# Nanobody substitutions at the CsgE interface

The target is curli production assembly/transport component CsgE from Alteromonadales.

Target sequence: MAQEIPISGLIIDSTISRQGHDFANQLSRFWQDIPNTFGKNVVVKEIILPQAGTQVDVIFDKKIIYRTNFGRRLLPLDEKVNQAVVRLVNAVAQTYAEEENPDLAGDEW

Starting nanobody, numbered sequentially rather than by an antibody scheme: QVQLQESGGGLVQPGGSLRLSCAASGTISRIYLLGWYRQAPGKERELVASILNGGYIDYAESVEGRFTISRDNVKNTLYLQMNSLKPEDTAMYYCRDILRGSWGQGTQVTVSS

Modelled complex:
């Protein structure tokens, strides 16, 4: 069949903190519902900054598509997850467009 | 396979309001990210507003405070309430299933000065 779908990728949780794990876990719930990721993985990476708290990067296809900090500020976790999901959906959609229309890669959104 | 159809466009004076609708042929609650785009003459298509199936909303800076996106999962319809319209809002407006790339046909909004 010419329409066989590639194997979907994984969420790689490289976080250490409870906040990082909670973020990665919630993001994973979204990712498992995505029908086709073209075998590309998501990496959630944590960097601890001594004066600014934890920085979390969401990396898709070797690019940081979302960055946030878990500091002393009371920014809701679910809002951060939603922001990351929007960025991931757009990144996956761009990949899908490039696979279907290589000549149009990078110019339609 | 969801088909999308926009409606509600028209001619309106500056400061006026319009409400755009995007009717889906299938269940929109399974569409992760729905959005409204617009394309003015001679310009590229740009995102205006998007809404996740969980309700999170993102707006372009140029329309924030004036436009409101919403979805009705029972009626399978996406809405864009446009208030305080300006001539620069003149464009063809499209709805989109952003993840799967599906587009509607477009509905014209014209704000005449």
């Amino acid at each position: 069949m010419a329409q066989e779908i590639p194997i979907s990728g994984l969420i790689i949780d490289s976080t250490i903190s409870r906040q990082g794990h909670d973020f990665a876990n919630q993001l994973s719930r979204f990712w498992q519902d995505i029908p086709n990721t073209f075998g590309k993985n998501v990496v959630v990476k944590e960097i601890i900054l001594p004066q600014a708290g934890t920085q979390v990067d969401v990396i898709f296809d070797k690019k940081i598509i979302y960055r946030t900090n878990f500091g002393r500020r009371l920014l809701p976790l679910d809002e951060k997850v939603n922001q990351a999901v929007v960025r991931l959906v757009n990144a996956v959609a761009q990949t899908y467009a490039e696979e279907e229309n290589p000549d149009l890669a990078g110019d339609e959104w | 396979q969801v088909q999308l159809q926009e409606s509600g466009g028209g001619l309106v004076q500056p400061g006026g309001s319009l409400r755009l609708s995007c009717a889906a042929s299938g269940t929109i609650s399974r569409i992760y990210l729905l959005g409204w785009y617009r394309q003015a003459p001679g310009k590229e298509r740009e995102l205006v507003a998007s809404i996740l199936n969980g309700g999170y909303i993102d707006y372009a800076e140029s329309v924030e405070g004036r436009f409101t996106i919403s979805r009705d999962n029972v009626k399978n319809t996406l809405y864009l309430q446009m208030n305080s319209l300006k001539p620069e809002d003149t464009a063809m407006y499209y709805c989109r299933d952003i993840l799967r790339g599906s587009w509607g046909q477009g509905t014209q909004v014209t704000v005449s000065s």

All structures and outcomes are computed, not measured, with each change judged by how a prediction model scores the interface.

## The three CDR loops

Step 1 changes binder asparagine 53 to phenylalanine, at a CDR2 position with no consistent target contact. The variant ranks lower, and the starting design remains the template. No reliable binding mode emerges, so the contacts cannot explain the drop.

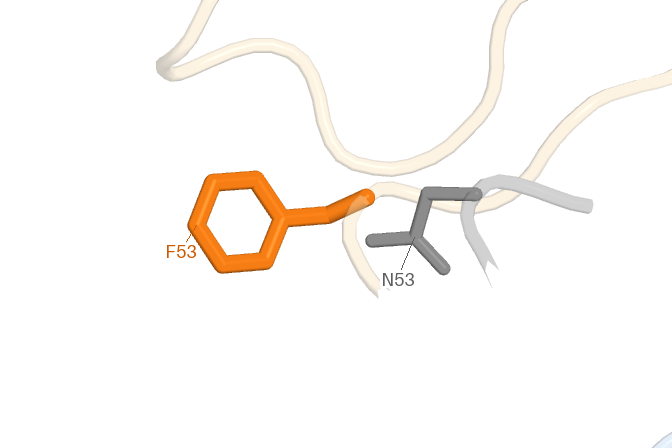
Asparagine 53 to phenylalanine, with the old side chain gray and the new one orange; target residues, blue in the close-ups, are too distant to be drawn here. In every panel, a dashed line is a polar contact in that particular model; some don't hold up in repeat predictions, and the text doesn't count them.

Step 2 substitutes one binder residue per loop: tyrosine 32 to lysine, leucine 52 to histidine and leucine 99 to glutamine. Tyr32 in CDR1 rests against target Phe30, Asp33 and Ile34; Leu52 in CDR2 against target Asn82, Val85 and Val86; and Leu99 in CDR3 against target Pro35, Val89 and Val92. The predicted effect is strongly negative, and the template stands. The complex becomes uncertain, plausibly because polar groups now face mostly nonpolar surfaces.

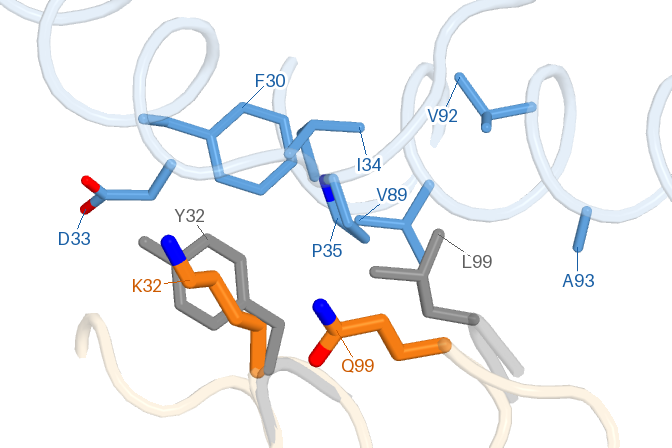
Leucine 99 to glutamine and tyrosine 32 to lysine, overlaid on the template pose near target Phe30, Asp33, Pro35 and Val89.

Step 3 combines leucine 52 to glutamine, isoleucine 98 to leucine and leucine 99 to glutamine. Both leucines lie on the target's valines, while Ile98 only grazes target Val89, Asn90 and Ala93. This variant is far inferior by the score and is dropped. The model cannot place it confidently; amides are probably poor partners for valines, though no single substitution is isolated.

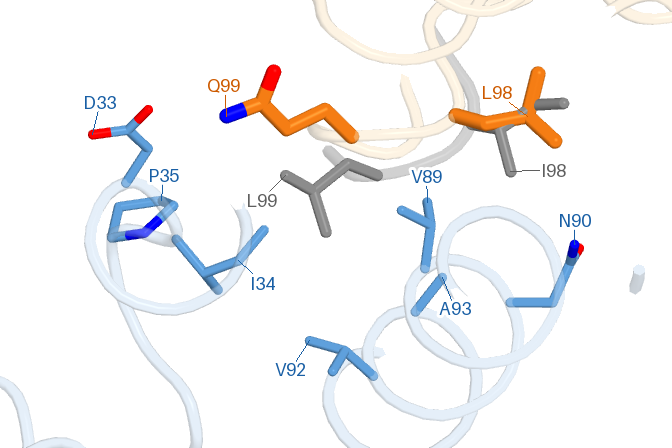
Leucine 99 to glutamine and isoleucine 98 to leucine, overlaid on the template pose near target Pro35, Val89, Asn90 and Val92.

Step 4 changes only leucine 99 to valine, at the contact with target Pro35, Val89 and Val92. It ranks lower, so leucine stays. The pose is again unreliable. Valine is nonpolar but shorter and branched nearer the backbone, suggesting that reach and shape matter here too.

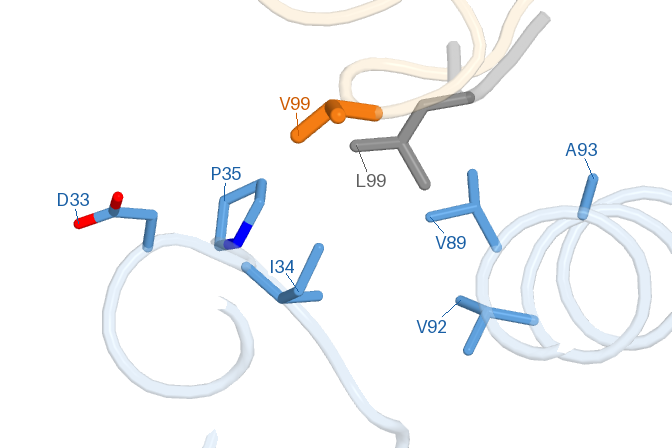
Leucine 99 to valine beside target Pro35, Val89 and Val92.

## CDR1 and CDR2 near target Phe30 and Asn82

Step 5 makes three substitutions: tyrosine 32 to isoleucine, asparagine 53 to phenylalanine and glycine 54 to asparagine. Tyr32 touches target Phe30, Asp33 and Ile34; the other two have no steady partner. The predicted effect is positive, and this variant becomes the template. Ile32 and Phe53 both meet target Phe30, and Asn54 hydrogen-bonds to target Asn82. Since Phe53 alone ranks lower in step 1, its value apparently depends on its neighbors; perhaps the smaller residue 32 makes room for the ring.

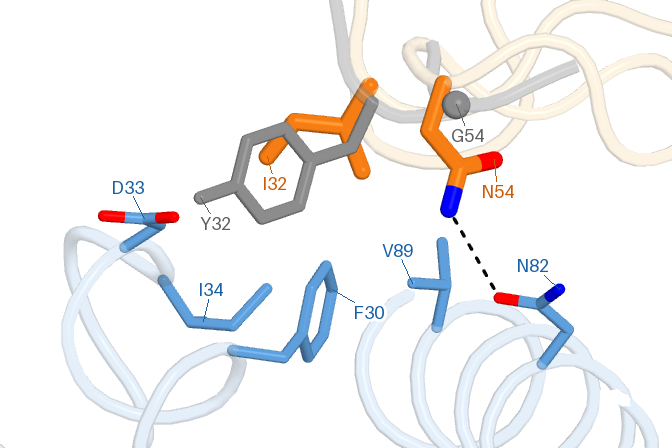
Tyrosine 32 to isoleucine and glycine 54 to asparagine, with target Phe30, Asp33, Ile34 and Asn82.

Step 6 changes isoleucine 32 to lysine, leucine 52 to isoleucine and phenylalanine 53 to asparagine. Ile32 and Phe53 cover target Phe30, while Leu52 contacts target Asn82 and Val85. The variant ranks far lower and is set aside. No dependable pose remains. Losing both nonpolar partners of Phe30 is a likely cause, although altered branching at 52 may contribute.

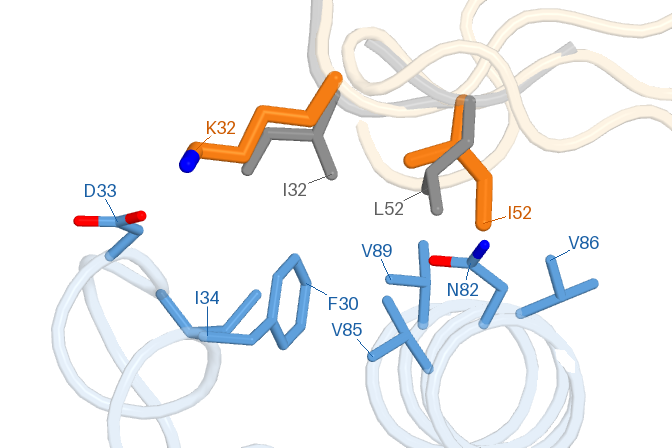
Isoleucine 32 to lysine and leucine 52 to isoleucine, overlaid on the template pose near target Phe30, Asn82 and Val85.

## The surface around target Val89

Step 7 changes leucine 99 to lysine, where the leucine now lies against target Val89, Val92, Ala93 and Tyr96. By the score it is far inferior, and the template is kept. The binder's placement becomes doubtful, consistent with the cost of burying a charge on a hydrophobic patch.

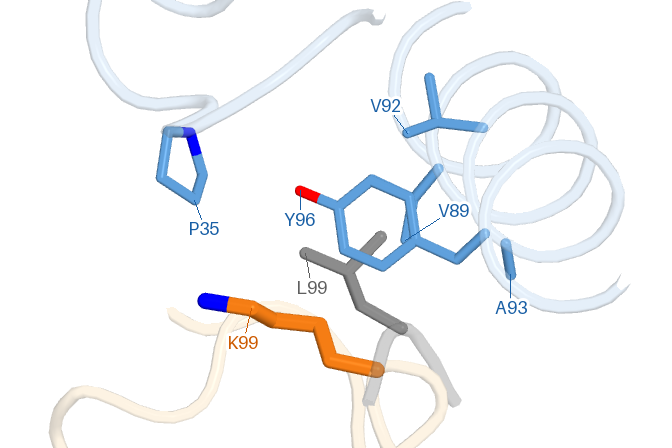
Leucine 99 to lysine, overlaid on the template pose beside target Val89, Val92, Ala93 and Tyr96.

Step 8 joins leucine 33 to alanine, tyrosine 56 to phenylalanine and arginine 100 to proline. Binder Leu33 contacts target Val86 and Val89, Tyr56 contacts target Asn82 and Val86, and Arg100 contacts target Pro35. The predicted effect is strongly negative, and none is retained. Ala33 scarcely reaches Val89, Phe56 keeps the tyrosine's partners and adds target Gln83, and Pro100 meets target Tyr96. Binder Leu52 trades Asn82 for Val86, and Ile98 settles against Val89. A gap at 33 or a constrained CDR3 backbone could outweigh these added contacts.

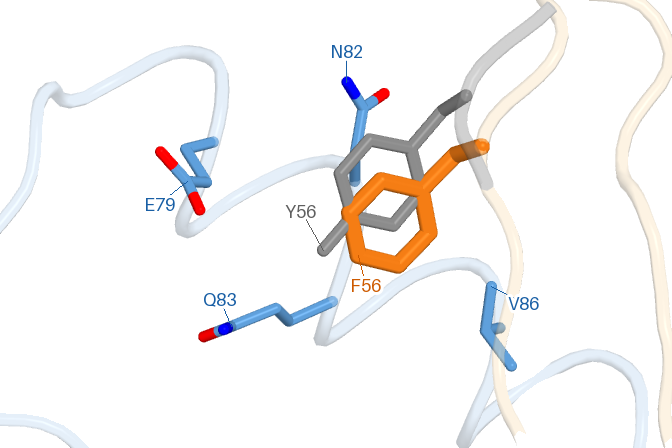
Tyrosine 56 to phenylalanine with target Glu79, Asn82, Gln83 and Val86.

Step 9 changes leucine 52 to glycine, isoleucine 98 to valine and arginine 100 to leucine. Leu52 sits on target Asn82 and Val85, Ile98 brushes target Val89, Asn90 and Ala93, and Arg100 touches target Pro35. The combination ranks far lower and is discarded. It yields no convincing complex; removing the whole side chain at 52 may leave a cavity, though the other changes could share responsibility.

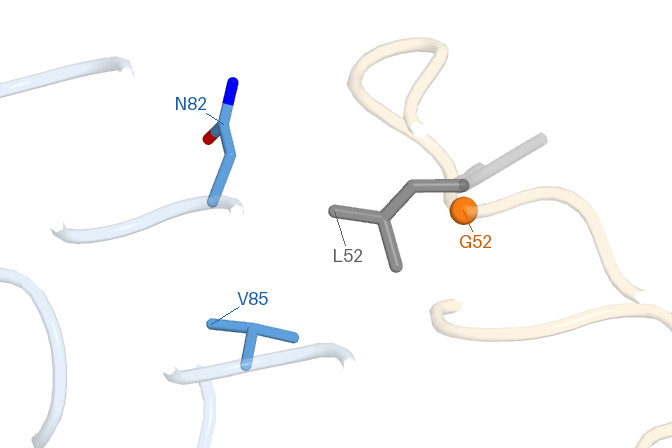
Leucine 52 to glycine beside target Asn82 and Val85.

Step 10 changes binder leucine 34 to tryptophan, at a CDR1 position without persistent target contact. It ranks higher and becomes the template. Trp34 makes no steady contact either, but binder Phe53 gains target Asp33 and Leu52 leaves target Asn82. The contacts do not clearly explain the gain; the larger ring may reposition the loops from within the nanobody.

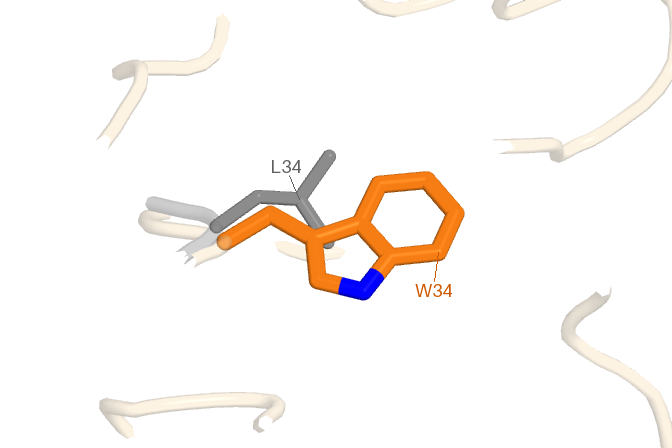
Leucine 34 to tryptophan, with no target residue near enough to be drawn.

## Contacts with target Asp33, Asn82 and Tyr96

Step 11 changes phenylalanine 53 to tyrosine, asparagine 54 to tyrosine and arginine 100 to tyrosine. Phe53 touches target Phe30 and Asp33, Asn54 hydrogen-bonds to target Asn82, and Arg100 now rests on target Tyr96. The result is superior by the score, and all three are carried forward. Tyr53 adds a hydrogen bond to Asp33, Tyr54 both bonds to and lies against Asn82, and Tyr100 stays on Tyr96. The unchanged binder Tyr56 gains packing and a hydrogen bond with target Glu79. Tyrosine probably suits this mixed surface by offering both a ring and a hydroxyl, but the credit cannot be divided.

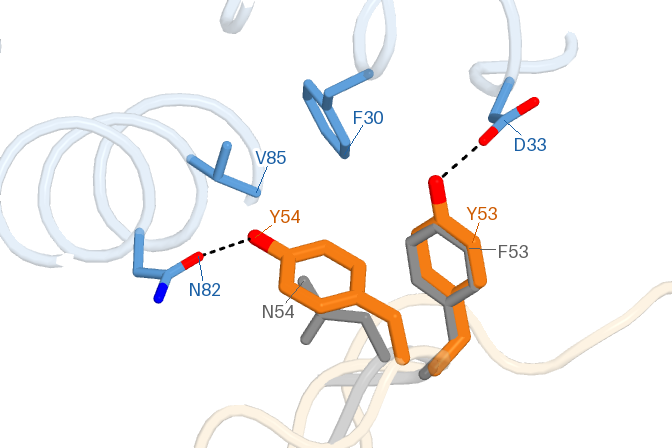
Phenylalanine 53 to tyrosine and asparagine 54 to tyrosine, with target Phe30, Asp33, Asn82 and Val85.

Step 12 changes tyrosine 54 to phenylalanine, removing the hydroxyl from the residue that bonds to and packs against target Asn82. The ranking is about the same, so the template keeps tyrosine. Phe54 loses the hydrogen bond but touches Asn82 and target Val85, suggesting that the bond is dispensable or offset by packing.

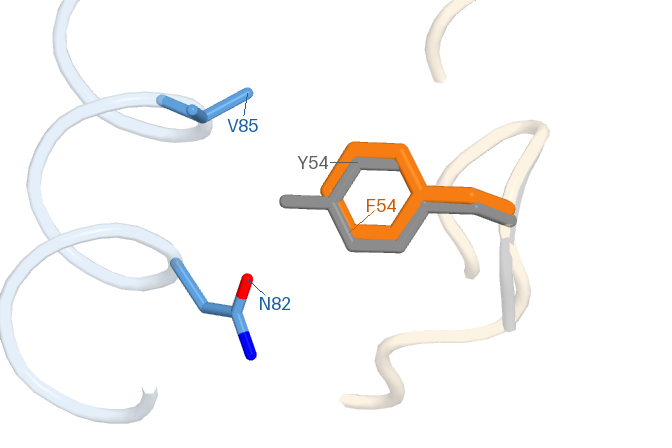
Tyrosine 54 to phenylalanine beside target Asn82 and Val85.

Step 13 changes tyrosine 53 to isoleucine, where the tyrosine covers target Phe30 and hydrogen-bonds to target Asp33. The predicted effect is negative, and Tyr53 stays. Ile53 finds no steady partner. Binder Tyr54 leaves target Asn82 to bond with Asp33, and Tyr56 loses its bond to target Glu79, while Leu33 gains target Val86. In this template, Tyr53 appears to help align the rest of CDR2.

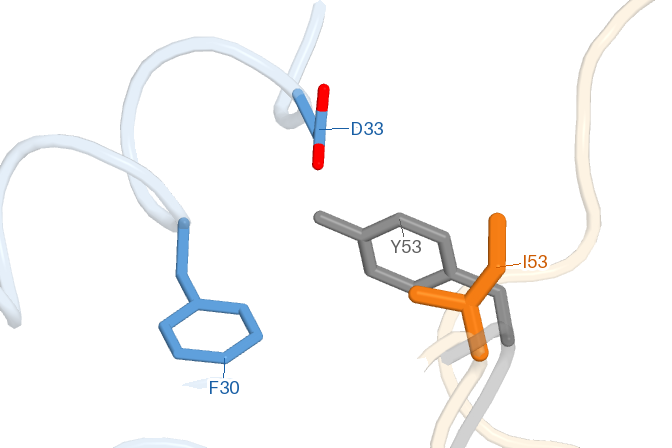
Tyrosine 53 to isoleucine with target Phe30 and Asp33.

Step 14 combines leucine 33 to phenylalanine, tyrosine 53 to threonine and leucine 99 to proline. Leu33 touches target Val89, Tyr53 engages target Phe30 and Asp33, and Leu99 spans target Pro35, Val89, Val92 and Tyr96. The variant ranks far lower, leaving the template unchanged. The binder shifts, bringing its Asp58 against target Val86. Phe33 retains Val89, but Thr53 loses steady contact and Pro99 keeps only Pro35. Weakening CDR2 and CDR3 together probably accounts for the drop.

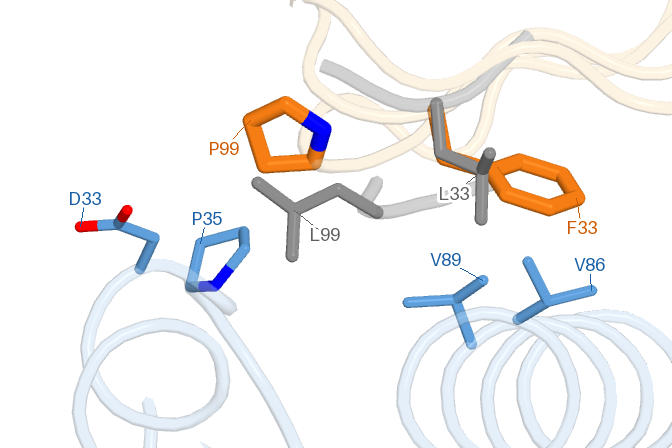
Leucine 99 to proline and leucine 33 to phenylalanine, with the template overlaid on the variant pose near target Asp33, Pro35, Val86 and Val89.

Step 15 changes tyrosine 100 to phenylalanine, at the contact with target Tyr96. The predicted effect is roughly neutral, and the template is retained. Phe100 makes the same contact, so the hydroxyl seems to add little.

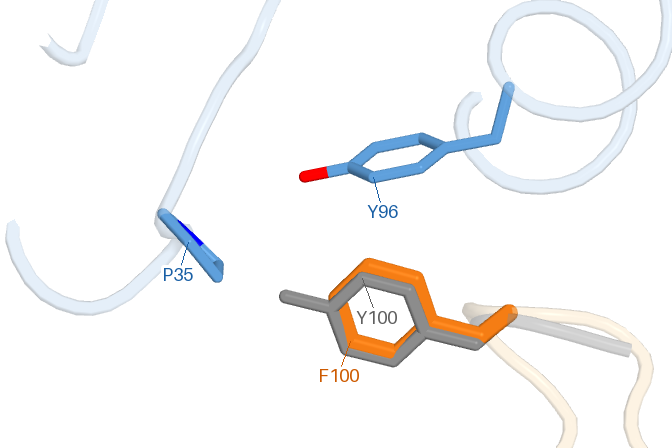
Tyrosine 100 to phenylalanine near target Pro35 and Tyr96.

## CDR2 along the target helix bearing Glu79 and Val86

Step 16 changes isoleucine 32 to asparagine, leucine 52 to arginine and tyrosine 53 to serine. Ile32 now only skims target Phe30, Asp33, Ile34 and Val89; Leu52 covers target Val85 and Val86; and Tyr53 engages Phe30 and Asp33. The variant is far inferior by the score and is not kept. Its orientation is unresolved, plausibly because a charge faces the valines while the ring at 53 is missing.

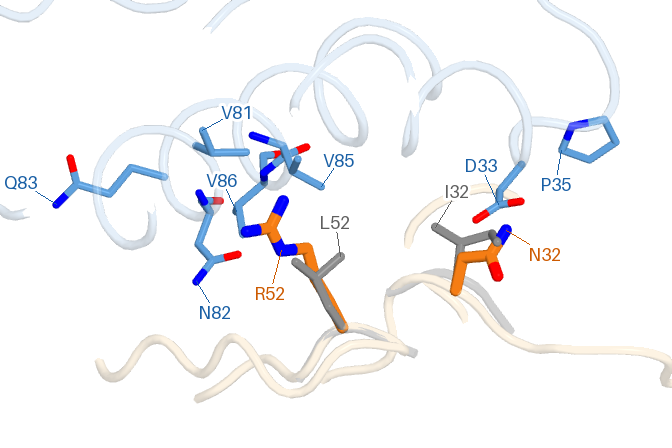
Leucine 52 to arginine and isoleucine 32 to asparagine, overlaid on the template pose near target Asp33, Asn82, Val85 and Val86.

Step 17 changes leucine 33 to isoleucine, tyrosine 54 to arginine and aspartate 58 to lysine. Leu33 contacts target Val89, Tyr54 bonds to and lies against target Asn82, and Asp58 has no regular partner. It ranks far lower, and the template holds. Without a trustworthy pose, the effects of added positive charge, the lost ring and new branching at 33 cannot be separated.

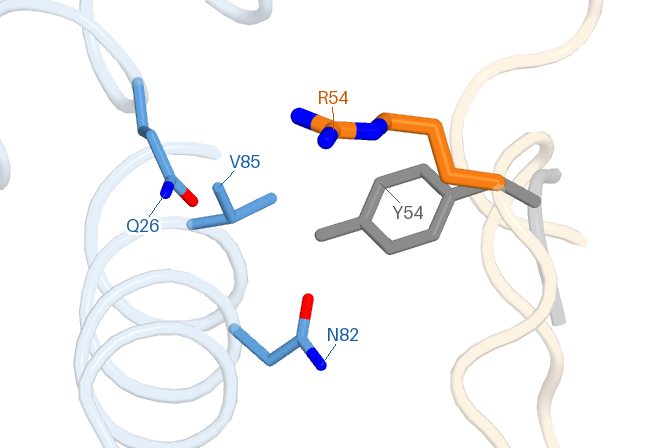
Tyrosine 54 to arginine with target Gln26, Asn82 and Val85.

Step 18 changes tyrosine 56 to arginine. Tyr56 hydrogen-bonds to target Glu79 and lies across it and target Asn82 and Val86. The predicted effect is strongly negative, so tyrosine remains. No confident complex forms. Although arginine could in principle pair with Glu79, its flexible chain probably cannot replace the ring's fit along the helix.

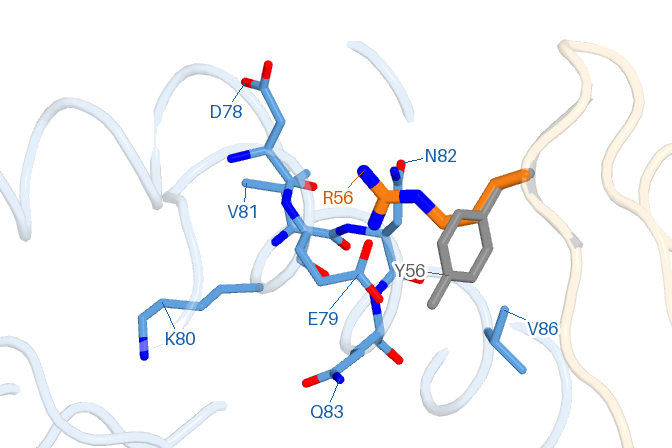
Tyrosine 56 to arginine, overlaid on the template pose near target Glu79, Asn82 and Val86.

## The resulting interface

The best design is the template from step 11, which ranks far higher than the start and has a confidently predicted interface. It differs from the start by carrying Ile32, Trp34, Tyr53, Tyr54 and Tyr100.

Final sequence: QVQLQESGGGLVQPGGSLRLSCAASGTISRIILWGWYRQAPGKERELVASILYYGYIDYAESVEGRFTISRDNVKNTLYLQMNSLKPEDTAMYYCRDILYGSWGQGTQVTVSS

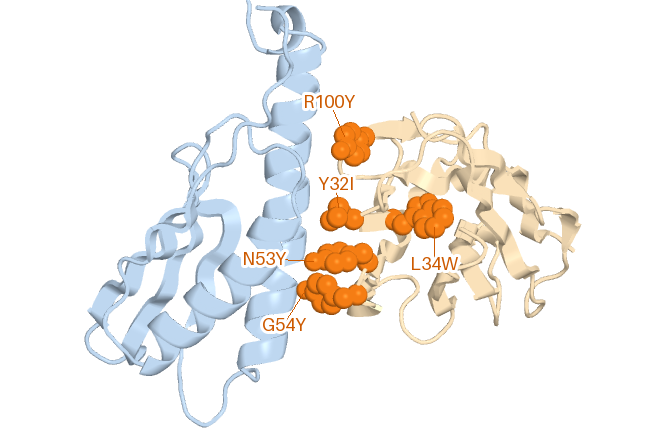
The whole final complex, with the target pale blue, the binder pale orange and side chains that differ from the start as orange spheres.

The predictions favor a nonpolar center bordered by aromatic residues. Binder Leu99 covers target Pro35, Val89, Val92 and Tyr96, and neither valine nor lysine replaces it. Binder Leu33 on target Val89 and Leu52 on target Val85 and Val86 complete the center, although both are varied only alongside other positions.

At the border, the predictions favor binder Tyr53 against target Phe30 and Asp33, and Tyr56 against target Glu79, Asn82 and Val86, each combining packing with a hydrogen bond. Tyrosine and phenylalanine serve about equally at binder 54, facing target Asn82, and at binder 100, facing target Tyr96. Binder Trp34 appears to help indirectly, while binder Arg30 forms a modelled salt bridge with target Asp33 whose importance is untested.

The predictions argue against polar or charged side chains facing the target's valines, against shortening the central leucines, and against giving up the rings at binder positions 53 and 56, even for a charge that looks complementary.